User: The target is 4-oxalocrotonate tautomerase from Pseudoalteromonas, and the binder is an antibody Fv.

Target: MPILTVNTNQALLPAIKEKLAVSLSVLTQTYLEKRPDLINVVIYENNGDWYSHGKPSEDFQFYLKIVITEGTNSESQKAAWLKHTWLLFEEIFINVKNLPNYISIEEQPSINWGYNGQSQASRLKKQGE

Starting Fv: VH: QVQLQESGPGLVKPSQTLSLTCSFSGFSLSTGKLGIGWIRQPSGKGLEWLAHILDDDKIFYNPSLKSRLTISKDTSKNQVSLKITSVTAADTAVYFCARIDIFEGVLDSWGQGTLVTVSS VL: DIQMTQSTSSLSASVGDRVTITCRASQSISVYLNWYQQKPGKAVKLLIYWANKLQSGVPSRFSGSGSGTDYTLTISSLQQEDFATYFCQQNLDSRFTFGQGTKLEIK

The two are predicted to dock like this:
Amino acid sequence: MPILTVNTNQALLPAIKEKLAVSLSVLTQTYLEKRPDLINVVIYENNGDWYSHGKPSEDFQFYLKIVITEGTNSESQKAAWLKHTWLLFEEIFINVKNLPNYISIEEQPSINWGYNGQSQASRLKKQGE
Amino acid sequence: QVQLQESGPGLVKPSQTLSLTCSFSGFSLSTGKLGIGWIRQPSGKGLEWLAHILDDDKIFYNPSLKSRLTISKDTSKNQVSLKITSVTAADTAVYFCARIDIFEGVLDSWGQGTLVTVSS
Amino acid sequence: DIQMTQSTSSLSASVGDRVTITCRASQSISVYLNWYQQKPGKAVKLLIYWANKLQSGVPSRFSGSGSGTDYTLTISSLQQEDFATYFCQQNLDSRFTFGQGTKLEIK
């Protein structure tokens, strides 16, 4: 069910984008137990003007966000996902500790989102039938 | 250089507990990107995954064997252990440990295996 | 549970042949398909990951293809050192499920 969005301040090689897309999907299945066939990863490379500490950024920066259904993951699952997605970026990119790089989890009520025209609330009701 | 070595009892009597140890070197489970898995192979048969443990103590067991399996790690000794309770002749196999790359979801380095025979 | 099937248990070929080994999943597993090589007296070796990515140190004559439920391992020009048993393996569900293996024998 989740969608992940990656923003970076630099262009990425095609091989790096593939590694991000597949490895983020593996981590999301492993630590948040989401179905990999429902995981979408969107990458906005070299997008926007980035500032840190009031100055144009001089190092690689990224922002990773995931949207998940509220109440489907524990605090420990979310903490493990945050940790391991950070480690993935740290392995792929150099100097990621020089500036703050944010990873966030956005939770949506099951009635507020879905895929292919059905809310998550509607899908959960059908599973309970 | 990455190395994994299995050690076990060689011979175990039925109904006893089988204990296996994977000793590894050239890497650490404290980096957050690795794990250790156990796989077995009966003579002339295919590979069967038993269990694995990741660096954050996240554990996965083969559901068909889960009630009999316990996996644990000792990071100070670079060791991962597997116990299988109530063994039968069906547990006779070569037992492998292998390193898991968490980001790729693969078993990227394997030990050579240790034979365990369950016999009276 | 996801089941992995290698319908051919044994395959004979000559040095220089192009060899194809097949693997089928009981449901779609996307890119989460890996190939391993087992030789007697040697550690099992990872060859291919994510269906078609060559592991470092593996000769370029090995390649993988497929998606969904049907996957193949291809050896473009068989060498003497390539006789072995080959296993496919999936991990879509955090379980390392293996196929039964295909033994490749040199004629």

Where is the site?

Reply: It is a mostly helical surface, drawn from target stretches E18 to P36 and A80 to E91. All structures and outcomes here are computed predictions, with no binding measurements behind them. Binder residues carry HC or LC for heavy or light chain, and unprefixed residues are the target's. Numbering is sequential along each chain.

User: What do HC I102Y and LC W50V do together?

Reply: HC I102, in CDR-H3, grazes V26, L27 and Y31, while LC W50, in CDR-L2, rests against K19 and V22. The variant scores far below the starting sequence. It has no reliable pose, so contacts cannot show which swap is responsible.

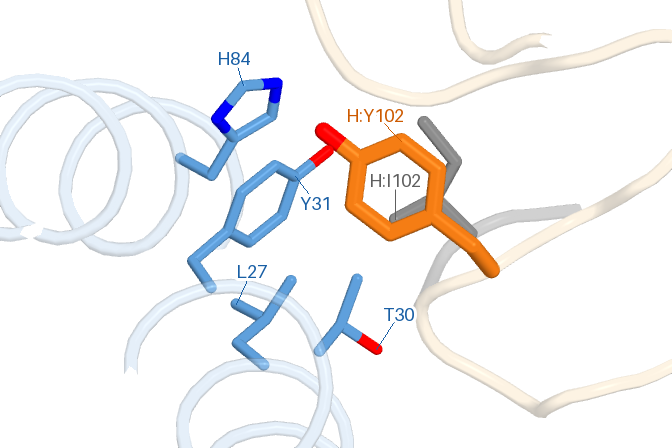
HC I102Y overlaid on the starting pose near L27, T30, Y31 and H84, with the old side chain gray, the new orange and target residues blue. Throughout, dashed lines are the polar contacts of just the one model drawn; a bond that most other predictions lack is treated as absent in the text.

User: What about HC E104T?

Reply: This CDR-H3 glutamate forms a salt bridge with K19. The variant is a better predicted binder and becomes the parent sequence, on which further swaps build. Threonine only brushes V26, but HC I102 now packs against Y31. A shorter, neutral side chain may let the loop settle better.

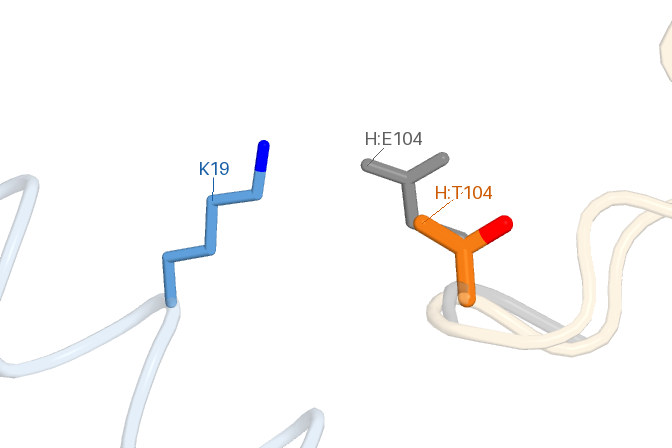
HC E104T beside K19.

User: And HC K33Y with LC S94G?

Reply: HC K33, in CDR-H1, pairs with E91, and LC S94, in CDR-L3, hydrogen-bonds to Q29. The result is a predicted loss. Both replacements merely skim those partners, although HC K58 gains T30. The missing polar interactions probably matter, but their shares cannot be separated.

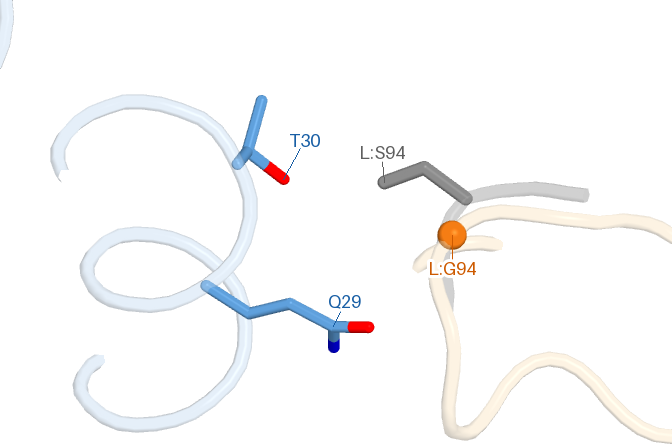
LC S94G near Q29 and T30.

User: How do HC F103M and LC W50M fare?

Reply: HC F103, in CDR-H3, nestles against L27, L87, L88 and E91, with a backbone hydrogen bond to S23. LC W50 covers K19 and V22. This variant is predicted to bind far more weakly. The methionines give up E91 and K19, the HC K33 salt bridge breaks, and LC V31 leaves V22. Flexible chains may substitute poorly for broad rings, though neither swap is isolated.

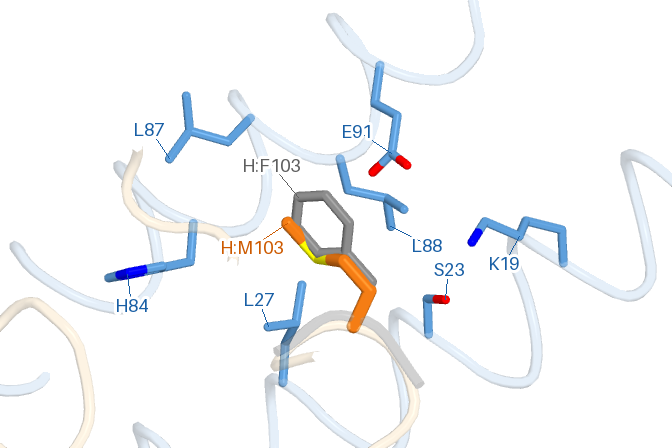
HC F103M among S23, L27, L87, L88 and E91.

User: What happens with HC F103K?

Reply: Replacing the ring that lies against the three leucines gives a large predicted loss. No dependable pose emerges, plausibly because burying a charge in that hydrophobic patch is costly.

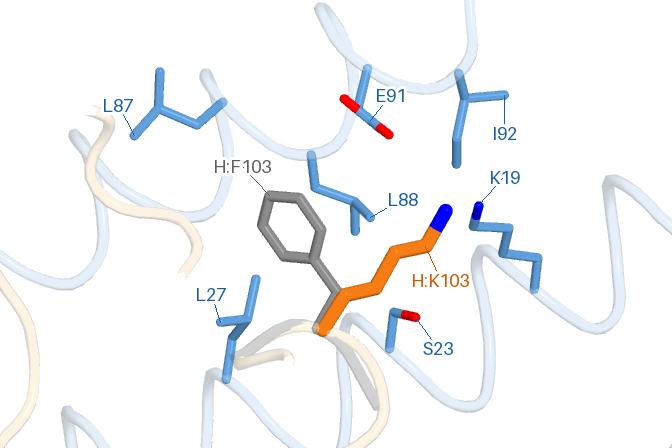
HC F103K overlaid on the parent pose near L27, L87 and L88.

User: And HC D56N plus HC I102V?

Reply: HC D56, in CDR-H2, touches Y31 and H84, and HC I102 also meets Y31. The pair scores far below the parent sequence. One swap removes a charge and the other a methyl group, but without a trustworthy pose the cause is unclear.

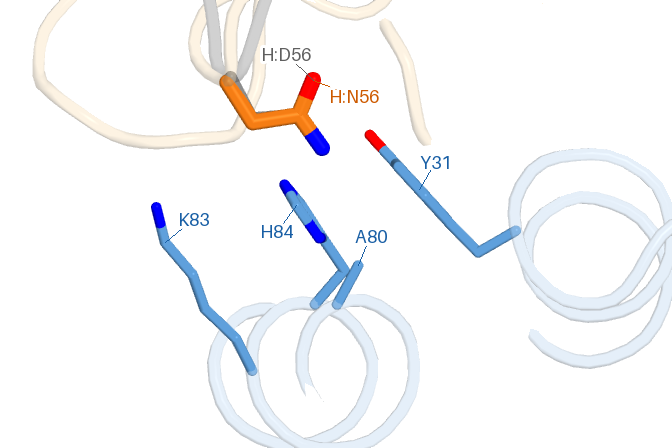
HC D56N overlaid on the parent pose near Y31, A80, K83 and H84.

User: What does HC F103Y do?

Reply: It adds a hydroxyl to the ring in the leucine patch, and makes a much poorer predicted binder. Tyrosine keeps S23, L27, L88 and E91 but loses L87. HC I102 leaves Y31, while HC D56 gains a hydrogen bond to H84. The polar tip probably fits badly among nonpolar neighbors.

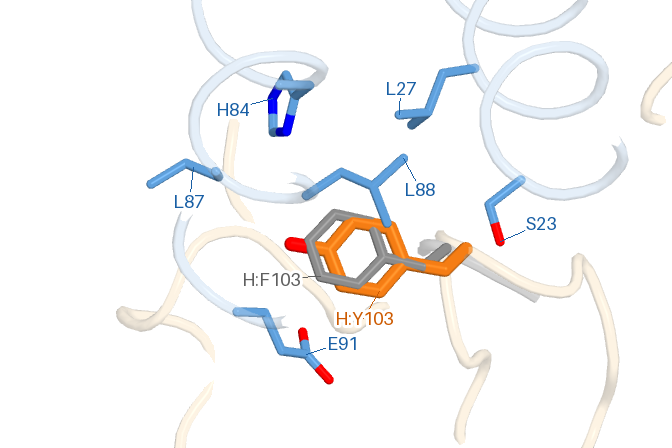
HC F103Y with L27, L87, L88 and E91.

User: How about HC D55P?

Reply: In the parent sequence, this CDR-H2 aspartate hardly reaches H84. The variant scores about level and is not kept. Proline packs against H84, and its backbone hydrogen-bonds to Y31. HC D56 bonds to H84, HC I102 trades Y31 for L27 and H84, and LC Y32 loses V26, so the changes may cancel.

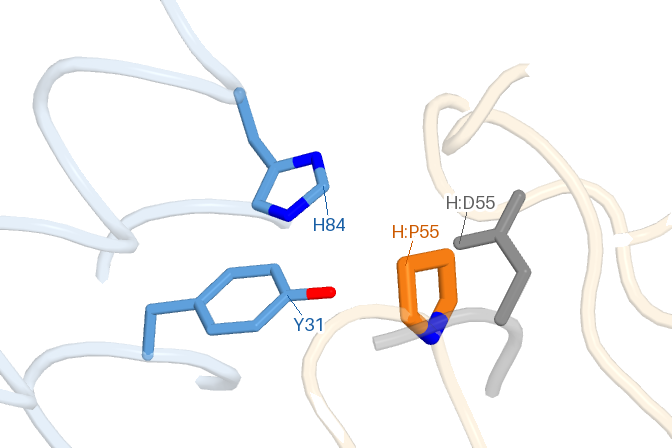
HC D55P beside Y31 and H84.

User: And LC L92G?

Reply: This CDR-L3 leucine leans on P36. Predicted binding is essentially unchanged, and the parent sequence stays. Glycine only grazes Q29 and P36, suggesting that the leucine's packing contributes little.

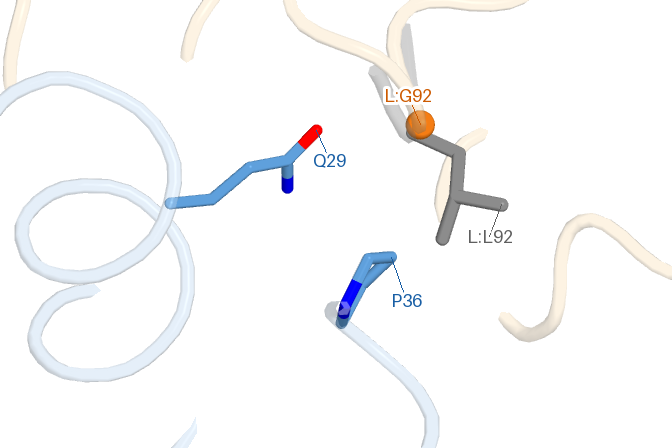
LC L92G near Q29 and P36.

User: What about LC Y32N?

Reply: This CDR-L1 tyrosine lies across V22 and V26. The variant is predicted to bind more weakly. Asparagine holds no stable target contact, and is probably too short and polar to cover the valines.

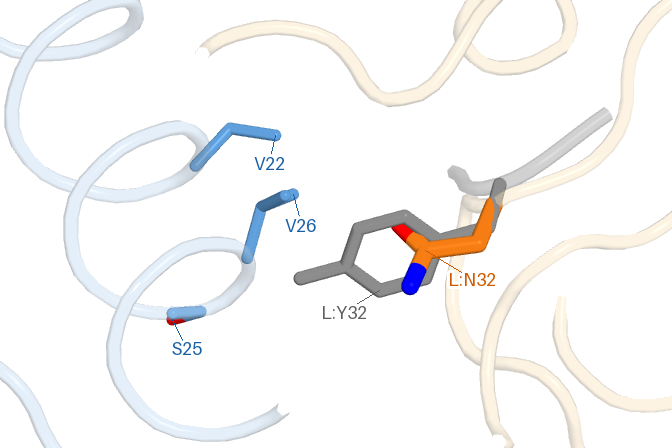
LC Y32N with V22, S25 and V26.

User: What comes of HC T31S with HC G105N?

Reply: HC T31, in CDR-H1, lightly touches L87, as HC G105, in CDR-H3, does V26. The pair brings a predicted gain and becomes the parent sequence. Serine still just brushes L87, whereas asparagine packs against V26. HC I102 shifts from Y31 to L27 and H84, and LC D93 picks up Q29. Filling space beside V26 may help, but neither swap is tested alone.

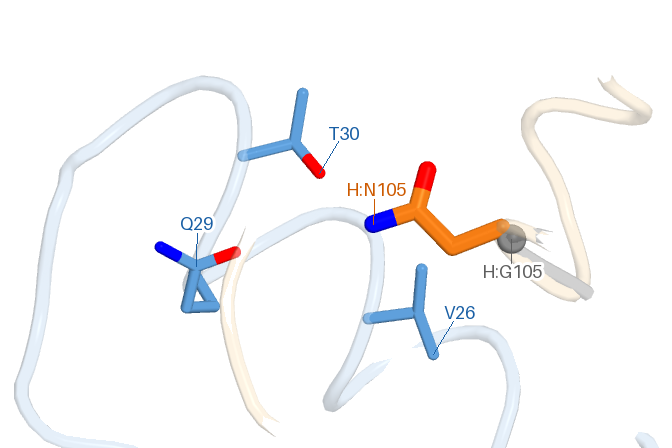
HC G105N near V26, Q29 and T30.

User: And LC S30G with LC Y32F?

Reply: In CDR-L1, LC S30 has no lasting target contact, and LC Y32 now packs only against V22. The variant scores much like the parent sequence and is set aside. Glycine stays unengaged, while phenylalanine covers V22 and V26, so the hydroxyl seems dispensable.

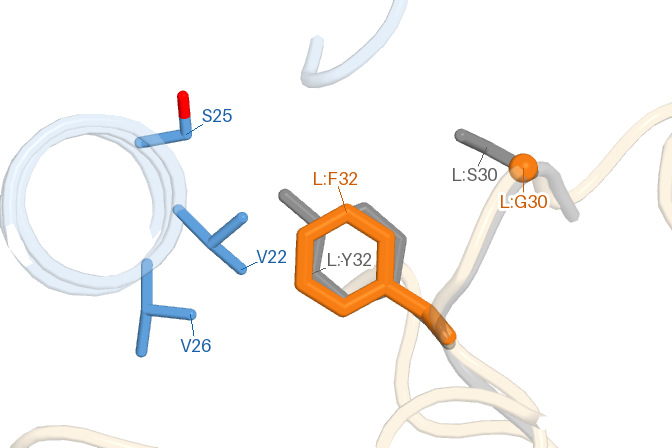
LC Y32F and LC S30G with V22, S25 and V26.

User: What does HC I102V do alone?

Reply: The isoleucine now sits against L27 and H84. The prediction hardly moves, and isoleucine stays. Valine finds Y31 instead, perhaps an even trade. That casts suspicion on HC D56N in the earlier pair, although the parent sequence has since changed.

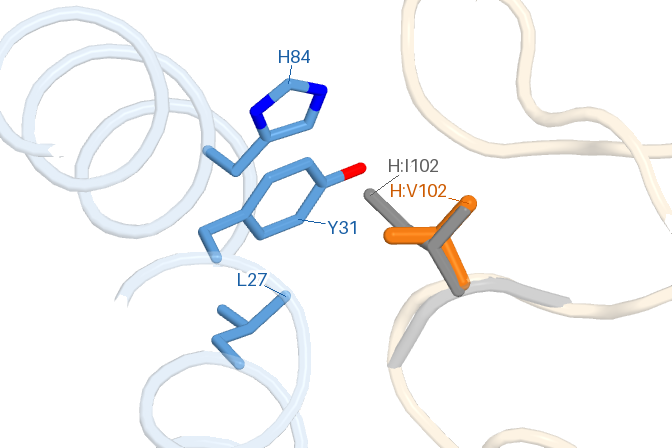
HC I102V among L27, Y31 and H84.

User: How does HC F103W fare?

Reply: The phenylalanine still contacts S23, the three leucines and E91. Tryptophan makes a far poorer predicted binder. It keeps those partners, but HC I102 loses L27, LC W50 loses K19, and LC S94 loses its backbone bond to Q29. The larger ring may push the rest of the interface out of place.

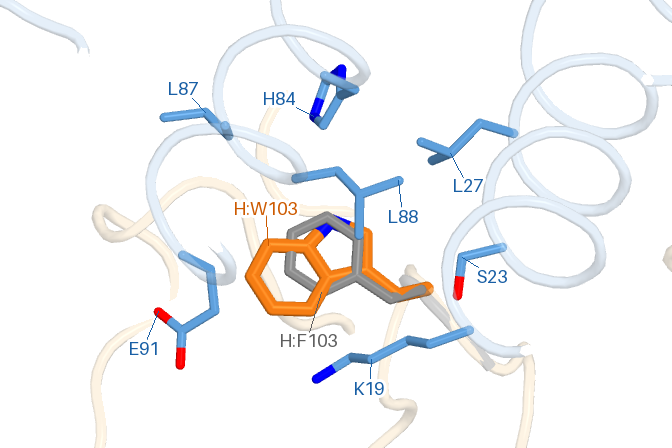
HC F103W with S23, L27, L87, L88 and E91.

User: And LC R95P?

Reply: This CDR-L3 arginine has no consistent target partner. The swap is neutral in the prediction and is not adopted. Proline has no partner either. LC D93 and LC S94 lose their hold on Q29, possibly offset by new CDR-H2 contacts with T30, Y31 and A80.

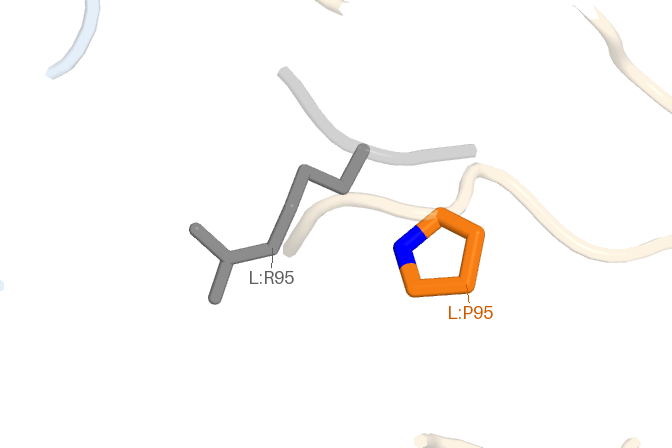
LC R95P, with no target residue close enough to draw.

User: What about HC D56Y with HC F103A?

Reply: HC D56 now forms a salt bridge with K83, and HC F103 occupies the leucine patch. The variant scores below the parent sequence. Alanine retains only the backbone bond to S23, and the HC K33 salt bridge is among other losses. Tyrosine packs against A79, A80 and K83, and contacts form elsewhere with T30 and Y31. These may cushion the loss of the ring, but the two effects cannot be separated.

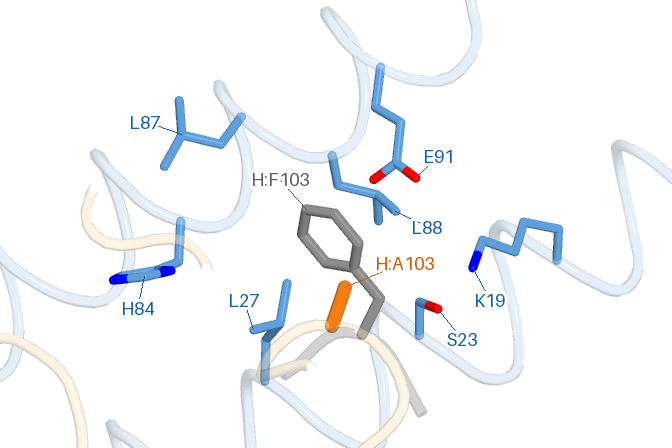
HC F103A near S23, L27, L87, L88 and E91.

User: And LC Y32F by itself?

Reply: The tyrosine rests on V22. Predicted binding stays about the same, so the parent sequence stands. Phenylalanine again covers V22 and V26. Given the loss with asparagine, the ring appears to be what counts.

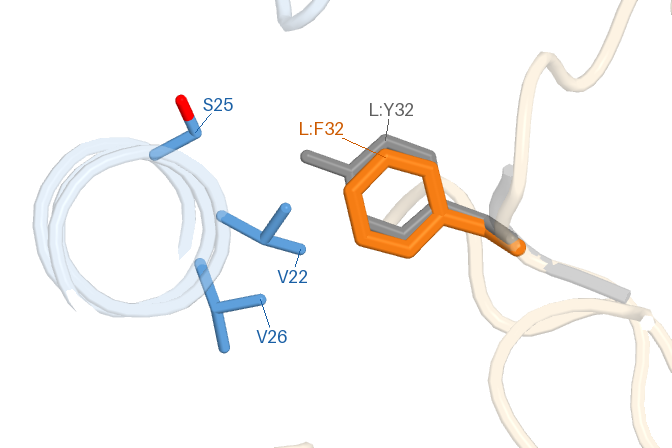
LC Y32F beside V22, S25 and V26.

User: Which design is best overall, and what does this target want?

Reply: The best carries HC T31S, HC E104T and HC G105N. It scores far above the start, with a confidently modelled interface.

Final Fv: VH: QVQLQESGPGLVKPSQTLSLTCSFSGFSLSSGKLGIGWIRQPSGKGLEWLAHILDDDKIFYNPSLKSRLTISKDTSKNQVSLKITSVTAADTAVYFCARIDIFTNVLDSWGQGTLVTVSS VL: DIQMTQSTSSLSASVGDRVTITCRASQSISVYLNWYQQKPGKAVKLLIYWANKLQSGVPSRFSGSGSGTDYTLTISSLQQEDFATYFCQQNLDSRFTFGQGTKLEIK

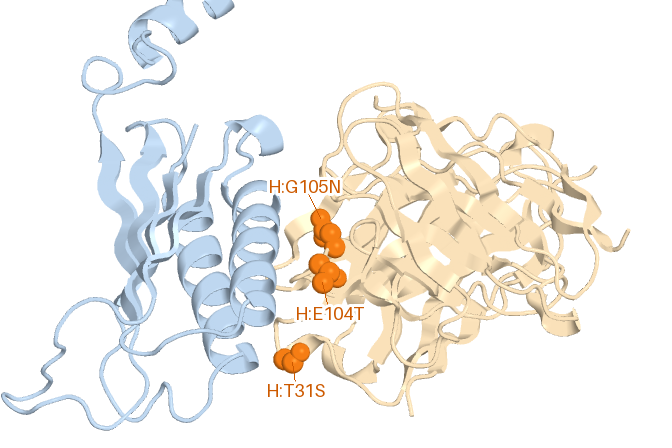
The final complex, with the target pale blue, the binder pale orange and side chains that differ from the start as orange spheres.

Above all, the predictions favor phenylalanine at HC 103, against L27, L87 and L88. Around it, they favor a branched aliphatic residue at HC 102, threonine over glutamate at HC 104, and asparagine at HC 105 against V26, tested only alongside serine at HC 31. LC 32 suits an aromatic ring over V22. Paired swaps give less certain support for keeping LC W50 against K19 and V22, HC K33 with E91, HC D56 near K83 and LC S94 with Q29. HC 55, LC 92 and LC 95 tolerate the swaps tried. The predictions argue against adding charge, a hydroxyl or bulk at HC 103, and against replacing the interface's aromatic rings with small or flexible side chains.